Fitting a nanobody to a HEPN domain-containing protein

The surface we are concerned with lies on a HEPN domain-containing protein from Bacteroidota. The patch covered by the binder, a nanobody, was mostly helical, with a loop at its edge, and it mixed acidic and polar side chains with hydrophobic ones. All the structures and effects described here were predicted by a structural model, and although plausible, they remain unverified by experiment.

The target sequence was: MKERAYAFFNEAIKKVNEANEELCRPEEDVVTYSVCKNAQFAIENYLKGFLLNNGKDPSNFNTIDSLYKECKAINAKFKDIDLSDFSCKSHQIDSRYCNEVTKVSNCFDIADNLDTFFRREKIIS

The starting nanobody was: QLQLVESGGGLVQAGGSMRLSCAASRNIIVYEVGWHRQAPGKQRELVAKIRLKRTDYADSVKGRFTISRDNTKNTVYLQMNSLKVEDTAVYYCAADNPRRGEEYWGQGTQVTVSS

Modelled complex:
């Protein structure tokens, strides 16, 4: 079980790092859709890994909102990770939604905050 | 390579305001950017830092200083209000990307607060 949860965490870490690398490129070279996709994937995998690590089957939850709600029910400190206003957490990536560096950086911020939170809480090393 | 250029320093009366700018040569979206200051005979100290939407301030400047970022201009600002003589220092901009192990510093800008 712990090894399966860590598979989700490792994939999330890989994707947040890929989003970080993309955002380091010159602004005219940044593929904003790639940042949006990688950040959303990272968020989903962080939350799924957390659920599995706490004995919940993540396959029962198929949206970021449902994953987050269940994670918060398990650990109230998740309230400090604000997902309330970011449209990048929807089921589908909308290209109009993911076409500005500022907007996709907000999605990256959520993934980055989850990584920091998980390290602080010793959920990942 | 990332270059940082500070501007906006100078002489100001106590109680006054000043805004410092740190212009980066490329985007700094994922960088933690901080303002540090070094008064004569003192160690350099962190004043304020910003990463994405998260900010942090030294206790001595809370409520008086505000750090902000404009990613379209690759610029970080330090708005300094209610300035005190103790705020006199050289102010340095620094940018750090811990995921890449990179750290860059500007040359500094002098802020002098006269009574």
């Amino acid at each position: 079980m712990k090894e399966r949860a860590y598979a989700f965490f490792n994939e999330a870490i890989k994707k947040v790092n890929e989003a970080n690398e993309e955002l380091c490129r010159p602004e005219e070279d940044v593929v904003t859709y790639s940042v949006c996709k990688n950040a959303q994937f990272a968020i989903e995998n962080y939350l799924k890994g957390f659920l599995l690590n706490n004995g919940k089957d993540p396959s029962n939850f198929n949206t970021i909102d449902s994953l987050y709600k269940e994670c918060k029910a398990i650990n109230a400190k998740f309230k400090d990770i604000d997902l309330s206003d970011f449209s990048c957490k929807s089921h589908q990536i909308d290209s109009r939604y993911c076409n500005e560096v500022t907007k996709v950086s907000n999605c990256f911020d959520i993934a980055d905050n989850l990584d920091t939170f998980f390290r602080r809480e010793k959920i990942i090393s | 390579q990332l270059q940082l250029v500070e501007s906006g320093g100078g002489l100001v009366q106590a109680g006054g305001s000043m805004r410092l700018s740190c212009a980066a040569s490329r985007n700094i979206i994922v960088y933690e950017v901080g303002w540090h200051r070094q008064a004569p005979g003192k160690q350099r100290e962190l004043v304020a830092k910003i990463r994405l939407k998260r900010t942090d301030y030294a206790d001595s400047v809370k409520g008086r200083f505000t750090i902000s970022r404009d990613n379209t201009k690759n610029t970080v600002y330090l708005q300094m209000n209610s300035l005190k003589v103790e705020d006199t220092a050289v102010y340095y901009c620094a940018a750090d990307n811990p995921r890449r192990g990179e750290e860059y510093w500007g040359q500094g800008t002098q802020v002098t607060v006269s009574s």

Residues are numbered sequentially along each chain, without an antibody numbering scheme. At the start, the binder's CDR1 loop rested V30 against target N20, L23 and F108. In CDR2, L52 also met target F108, while R51 and R54 paired with acidic residues, as did R99 and R100 in CDR3. Each candidate was made from the best design so far, which I will call the working design, and was compared with it.

We begin in CDR2, where R54Y was predicted to make the nanobody bind worse. The arginine had formed salt bridges with target D109 and D112, and had both packed against and hydrogen-bonded to N113. With tyrosine, the model could not place the binder with confidence. A neutral ring was probably a poor substitute for a positive charge beside those aspartates, and R54 stayed.

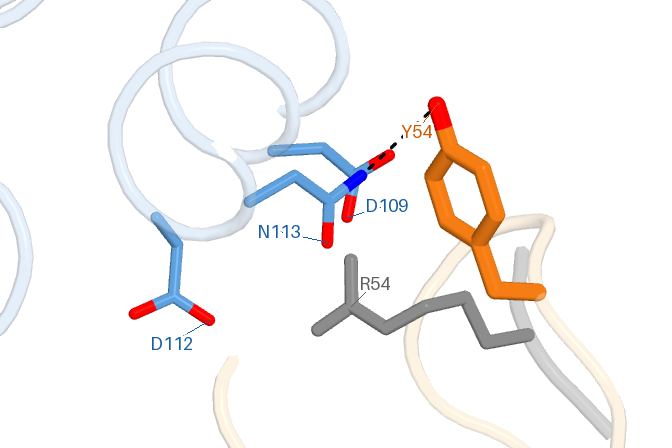
R54Y is shown with the old side chain in gray, the new one in orange, and target D109, D112 and N113 in blue. Only one of the repeated predictions is pictured each time, with dashes for its possible hydrogen bonds; a bond that most other predictions lack is treated as absent in the text.

The Y31F change, in CDR1, seemed to do little to predicted binding. Neither ring made a consistent contact with the target in this comparison, so removing the hydroxyl had no obvious interaction to disturb. The working design kept its tyrosine.

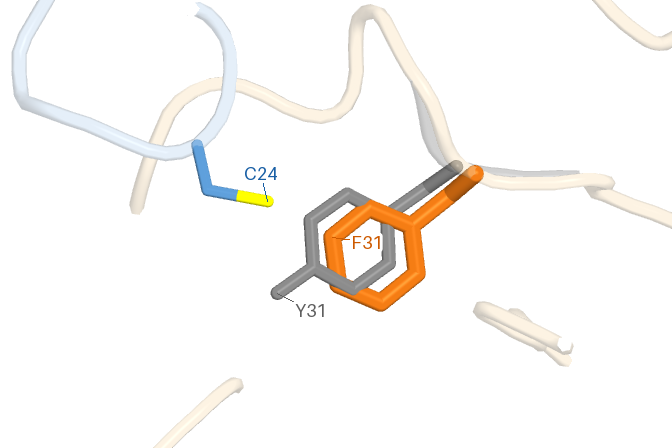
Y31F is shown with target C24.

With L52R, in CDR2, modelled engagement of the target was reduced. Leucine had lain against target F108, D109 and D112, whereas the arginine candidate had no reliable binding position. You might expect the aspartates to welcome a positive charge, but the result suggested that covering the phenylalanine with a nonpolar group mattered more here. The substitution was dropped.

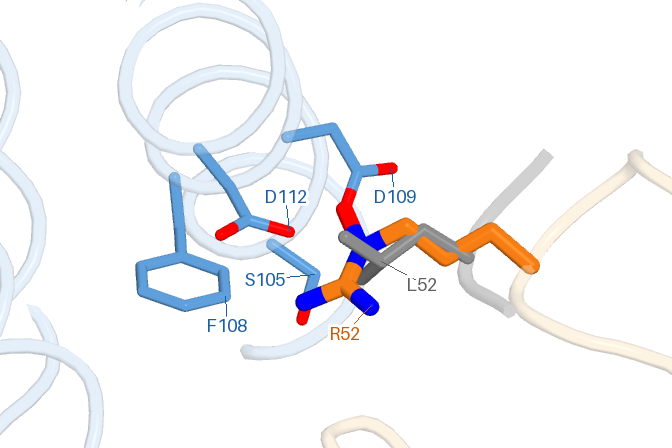
L52R is shown with target S105, F108, D109 and D112.

For R51Y, next door in CDR2, the model expected binding to rise. The arginine's salt bridge with target D112 gave way to tyrosine packing against the same residue. Elsewhere, binder N97 gained a hydrogen bond to target N20, and binder K53 lost one to target N106. Since the binder's R54 and R99 already offered D112 positive charge, a well-fitting ring may have been worth more than another arginine. Y51 entered the working design.

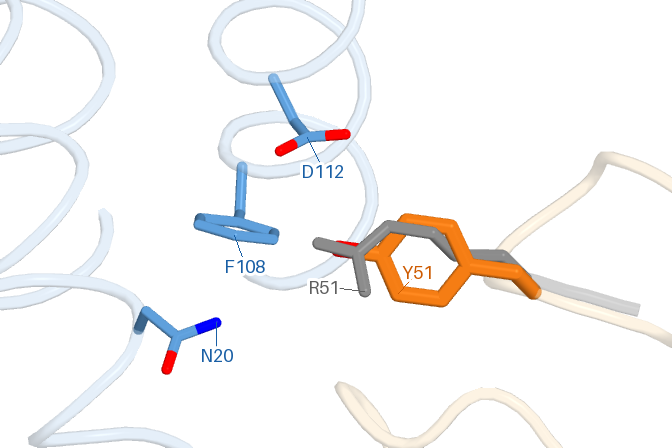
R51Y is shown with target N20, F108 and D112.

In CDR1, V30Q was predicted to make the nanobody bind far worse. Valine had nestled against target N20, L23 and F108, and with glutamine the model found no convincing arrangement of the complex. A longer, polar side chain presumably fitted badly on this largely hydrophobic spot. Valine was retained.

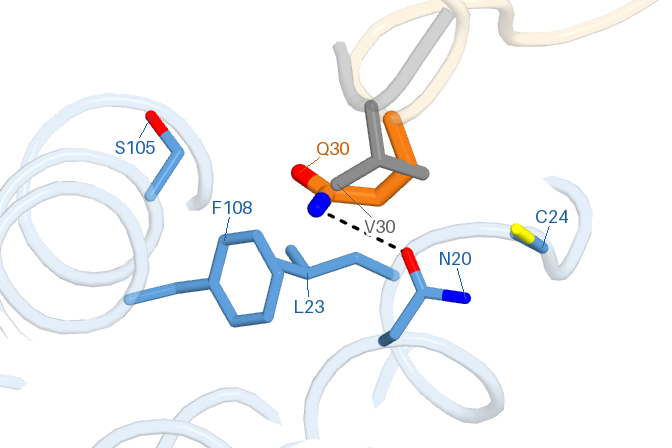
V30Q is shown with target N20, L23, C24, S105 and F108.

The L52F change, in CDR2, seemed to help predicted binding. Phenylalanine kept the leucine's contacts with target F108 and D109, and touched S105 in place of D112. Binder R100 also came to rest on target C24, although salt bridges from binder K53 to target D85 and from binder R54 to target D112 dropped out in this comparison. A broader nonpolar face against F108 could explain the gain, and would agree with the poor showing of arginine here. F52 was carried forward alongside Y51.

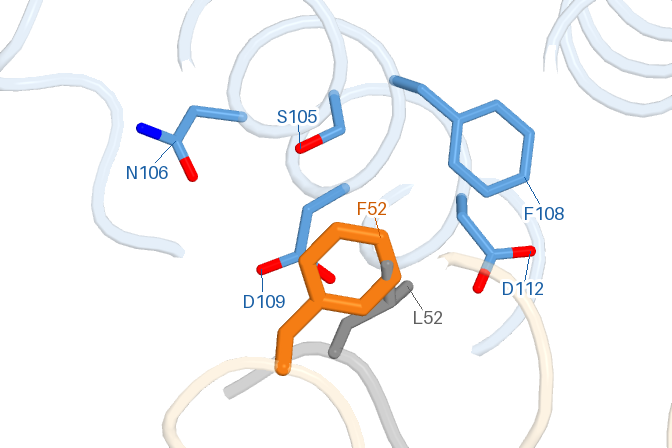
L52F is shown with target S105, N106, F108, D109 and D112.

With N27Y, in CDR1, computed engagement improved over the working design. Asparagine had hydrogen-bonded to the backbone of target L23 and R25. Tyrosine instead lay against the target's E27, V30 and V101. Its neighbor, binder R26, gained a hydrogen bond to the backbone of target C24 and settled against R25 and P26. The benefit may have come from both the ring's own packing and this new hold on the target's loop. Y27 joined Y51 and F52 in the working design.

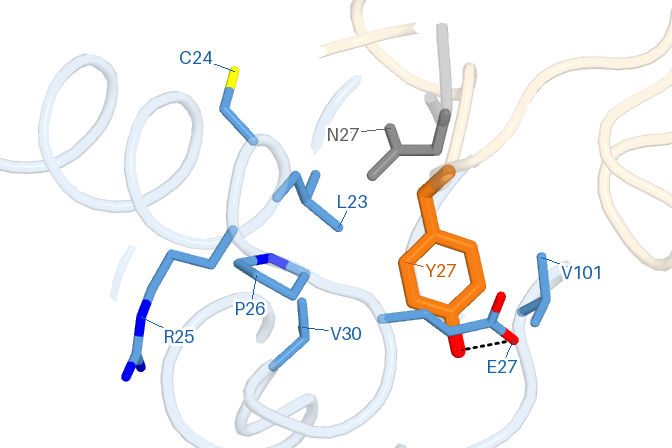
N27Y is shown with target L23, R25, E27, V30 and V101, among others.

For P98S, in CDR3, the model expected binding to fall. Neither residue touched the target consistently, yet binder R26 lost its packing against target R25 and P26, and binder Y27 lost contact with target V30. Proline restricts the backbone and may have steadied the binding loops, but the contacts at this position did not explain the result. Proline stayed.

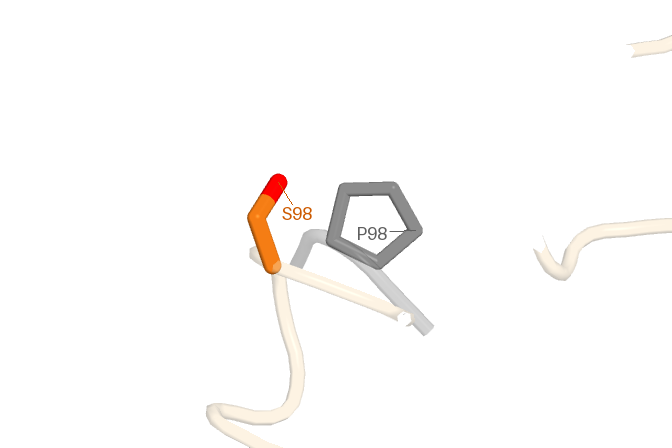
P98S is shown with no target residue near enough to be drawn.

Also in CDR3, R100K was predicted to make binding weaker. Lysine preserved the salt bridge and packing with target E21, but lacked the arginine's contact with C24. Other losses were binder R26 against target R25, binder Y31 against target C24, and a hydrogen bond from the binder's framework residue N71 to target S105. Charge alone apparently did not suffice, perhaps because arginine's broad, flat tip also covered surface. R100 was kept.

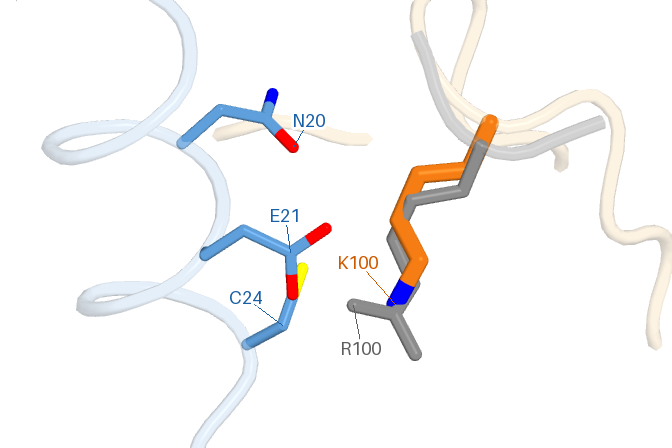
R100K is shown with target N20, E21 and C24.

The R26Y change, in CDR1, seemed to hurt in the prediction. Tyrosine lay along target C24, R25 and P26, so the loop remained covered, but the arginine's hydrogen bond to the C24 backbone was gone. That bond likely contributed something that packing could not replace, and the candidate was set aside.

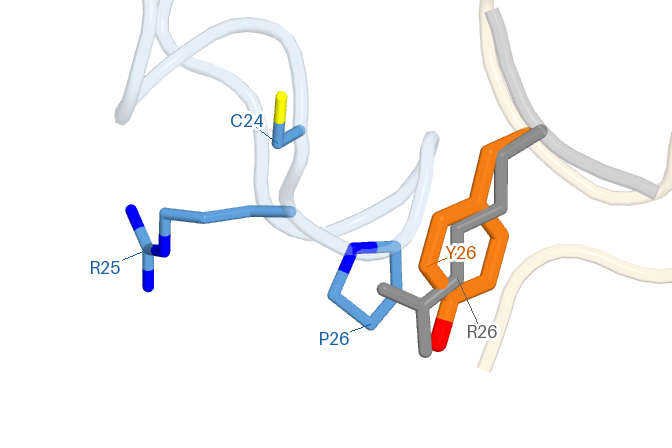
R26Y is shown with target C24, R25 and P26.

With Y51N, in CDR2, predicted engagement was greatly reduced. In the working design, the tyrosine by now hydrogen-bonded to target D112 as well as packing against it, whereas asparagine made no lasting contact. Binder R54 also lost its salt bridge to target D112 and its hydrogen bond to N113, and binder N71 lost its bond to target S105. Asparagine can form hydrogen bonds too, but it was probably too short to reach across this gap. Y51 remained.

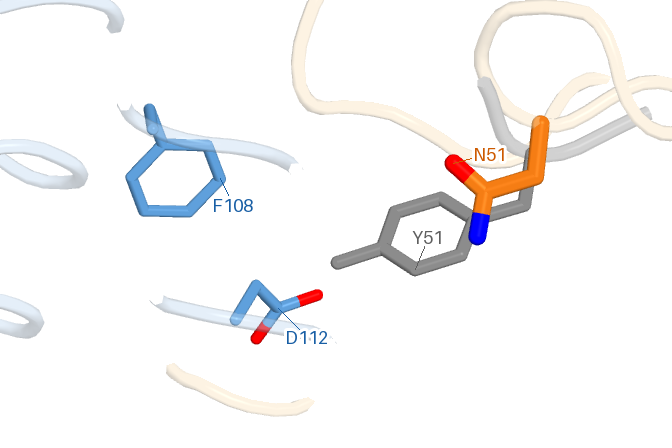
Y51N is shown with target F108 and D112.

For V30D, in CDR1, the model expected binding to fall sharply. Valine had been seated on target N20, L23 and F108, but the aspartate candidate could not be positioned with any certainty. Burying a charge against nonpolar side chains is costly because it must shed water without gaining a partner. Taken with the glutamine result, this pointed to a need for hydrophobic character, and valine stayed.

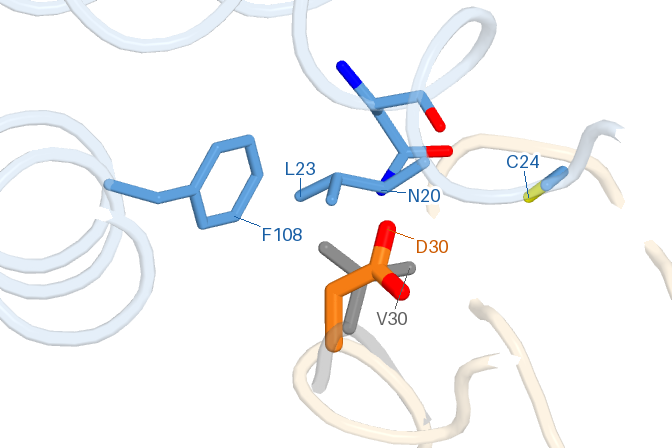
V30D is shown laid onto the earlier design's pose, with target N20, L23, C24 and F108.

In CDR3, N97S was predicted to make the nanobody bind much worse. Asparagine had hydrogen-bonded to target N20, while the shorter serine held no regular contact. Packing also disappeared between binder R26 and target R25, binder I29 and target L23, and binder Y31 and target C24. The asparagine may therefore have helped to seat CDR1 as well as making its own bond. It was retained.

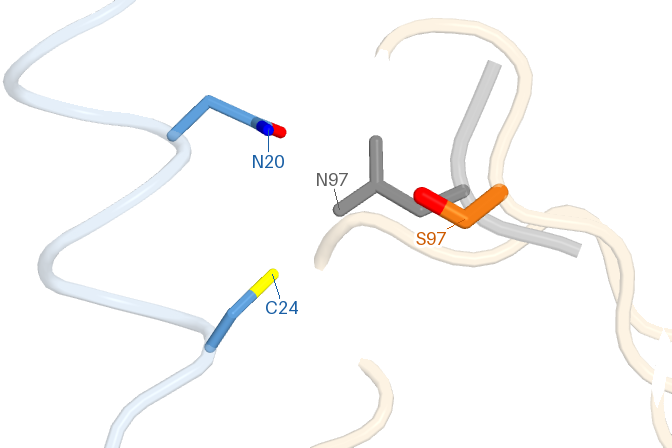
N97S is shown with target N20 and C24.

The R26V change, in CDR1, seemed to hurt predicted binding badly. Valine kept neither the arginine's hydrogen bond to the backbone of target C24 nor its packing on R25 and P26, probably for lack of reach. The links from binder R54 to target D112 and from binder N71 to target S105 went too. The working design was unchanged.

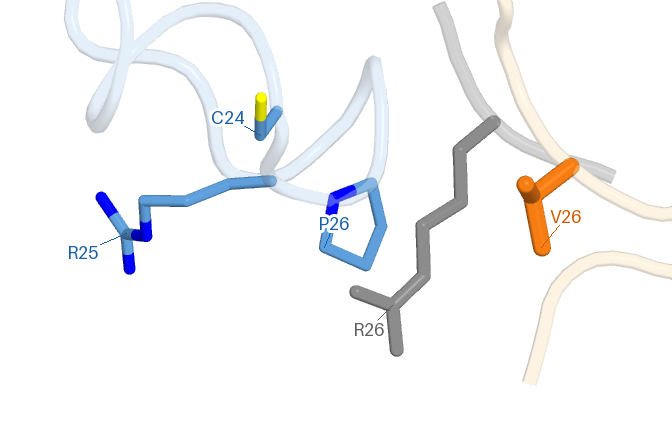
R26V is shown with target C24, R25 and P26.

With R26W, at the same position, modelled engagement was far below that of the working design. Despite its size, tryptophan formed no stable contact in place of the arginine's hold on target C24, R25 and P26. Across the variants here, bulk appeared to matter less than a long, flexible side chain able to donate a hydrogen bond to the backbone. R26 stayed.

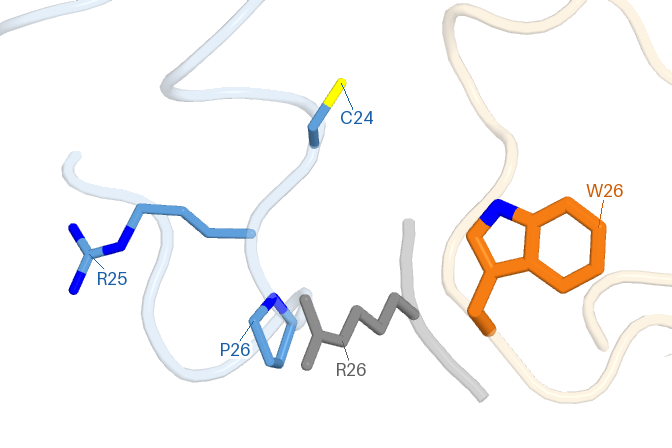
R26W is shown with target C24, R25 and P26.

For K53H, in CDR2, the model expected a steep drop in binding. In the working design, lysine formed a salt bridge with target D85, whereas histidine, shorter and mostly uncharged at neutral pH, found no dependable partner. Binder R54 also lost its bridge to target D112, and binder N71 its bond to target S105. Reach and charge were both plausible reasons, and lysine was kept.

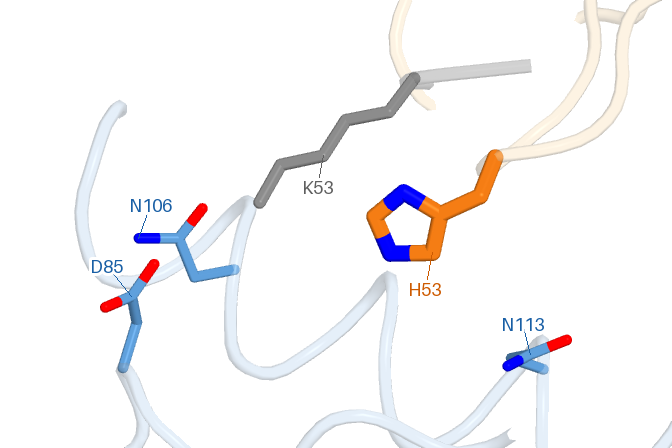
K53H is shown with target D85, N106 and N113.

In CDR3, R99H was predicted to make binding far weaker. Arginine had stretched over target V16 and N20, hydrogen-bonded to N17, and formed salt bridges with D112 and D115. Histidine still touched N20 and hydrogen-bonded to N17 and D112, but the salt bridges and the V16 contact were lost. Binder R26 also lost its packing on target R25 and P26, as did binder Y27 on target V30. Hydrogen bonds apparently could not stand in for charge pairing here, so R99 remained.

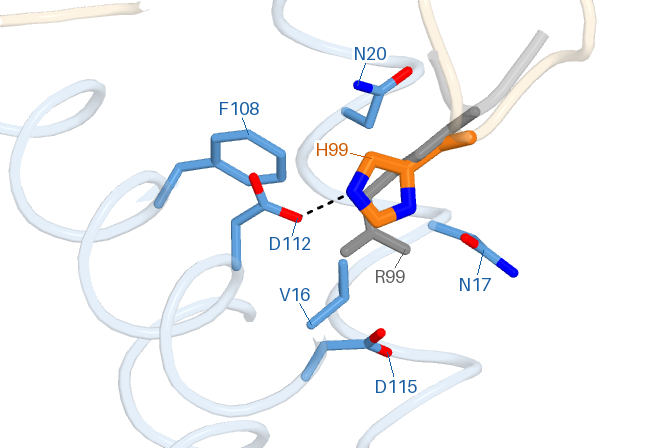
R99H is shown with target V16, N17, N20, F108, D112 and D115.

The best design overall was therefore R51Y/L52F/N27Y. It was predicted to bind far better than the starting nanobody, although confidence in its modelled interface was only moderate.

Its sequence was: QLQLVESGGGLVQAGGSMRLSCAASRYIIVYEVGWHRQAPGKQRELVAKIYFKRTDYADSVKGRFTISRDNTKNTVYLQMNSLKVEDTAVYYCAADNPRRGEEYWGQGTQVTVSS

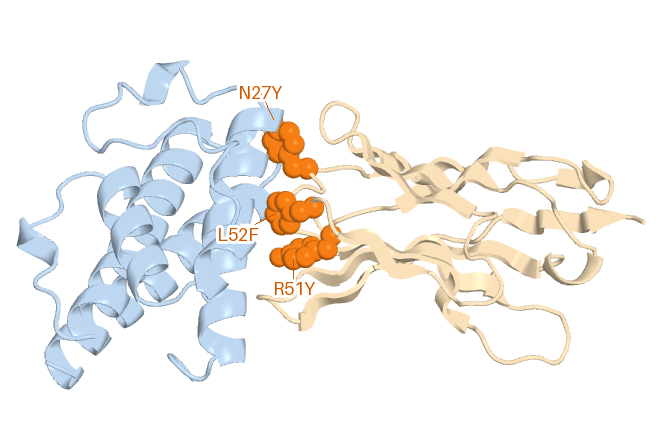
The whole final complex is shown with the target in pale blue, the binder in pale orange, and the side chains that differ from the start as orange spheres.

So what did this target want from a binder? Around target L23 and F108, the predictions favored nonpolar side chains, with a compact valine at binder position 30 and phenylalanine at 52. They favored tyrosine at binder position 27, against target E27, V30 and V101, and again at 51, where it could both pack against and hydrogen-bond to target D112.

Around those contacts, they favored long, positive side chains on the binder: R54 for target D109 and D112, R99 for D112 and D115, K53 for D85, and R100 for E21 and the nearby C24. They also favored keeping binder R26 for the backbone of target C24, binder N97 for target N20, and binder P98, possibly for loop shape. Binder position 31 tolerated either tyrosine or phenylalanine, at least in the starting design.

The predictions argued against polar or charged residues at binder position 30, arginine at 52, shorter side chains at 26, 51 and 97, and aromatic rings in place of the basic residues at 26, 53, 54 and 99. In this model, an acidic neighbor on the target was not reason enough for a positive charge, and each side chain also had to suit the reach and packing of its own position.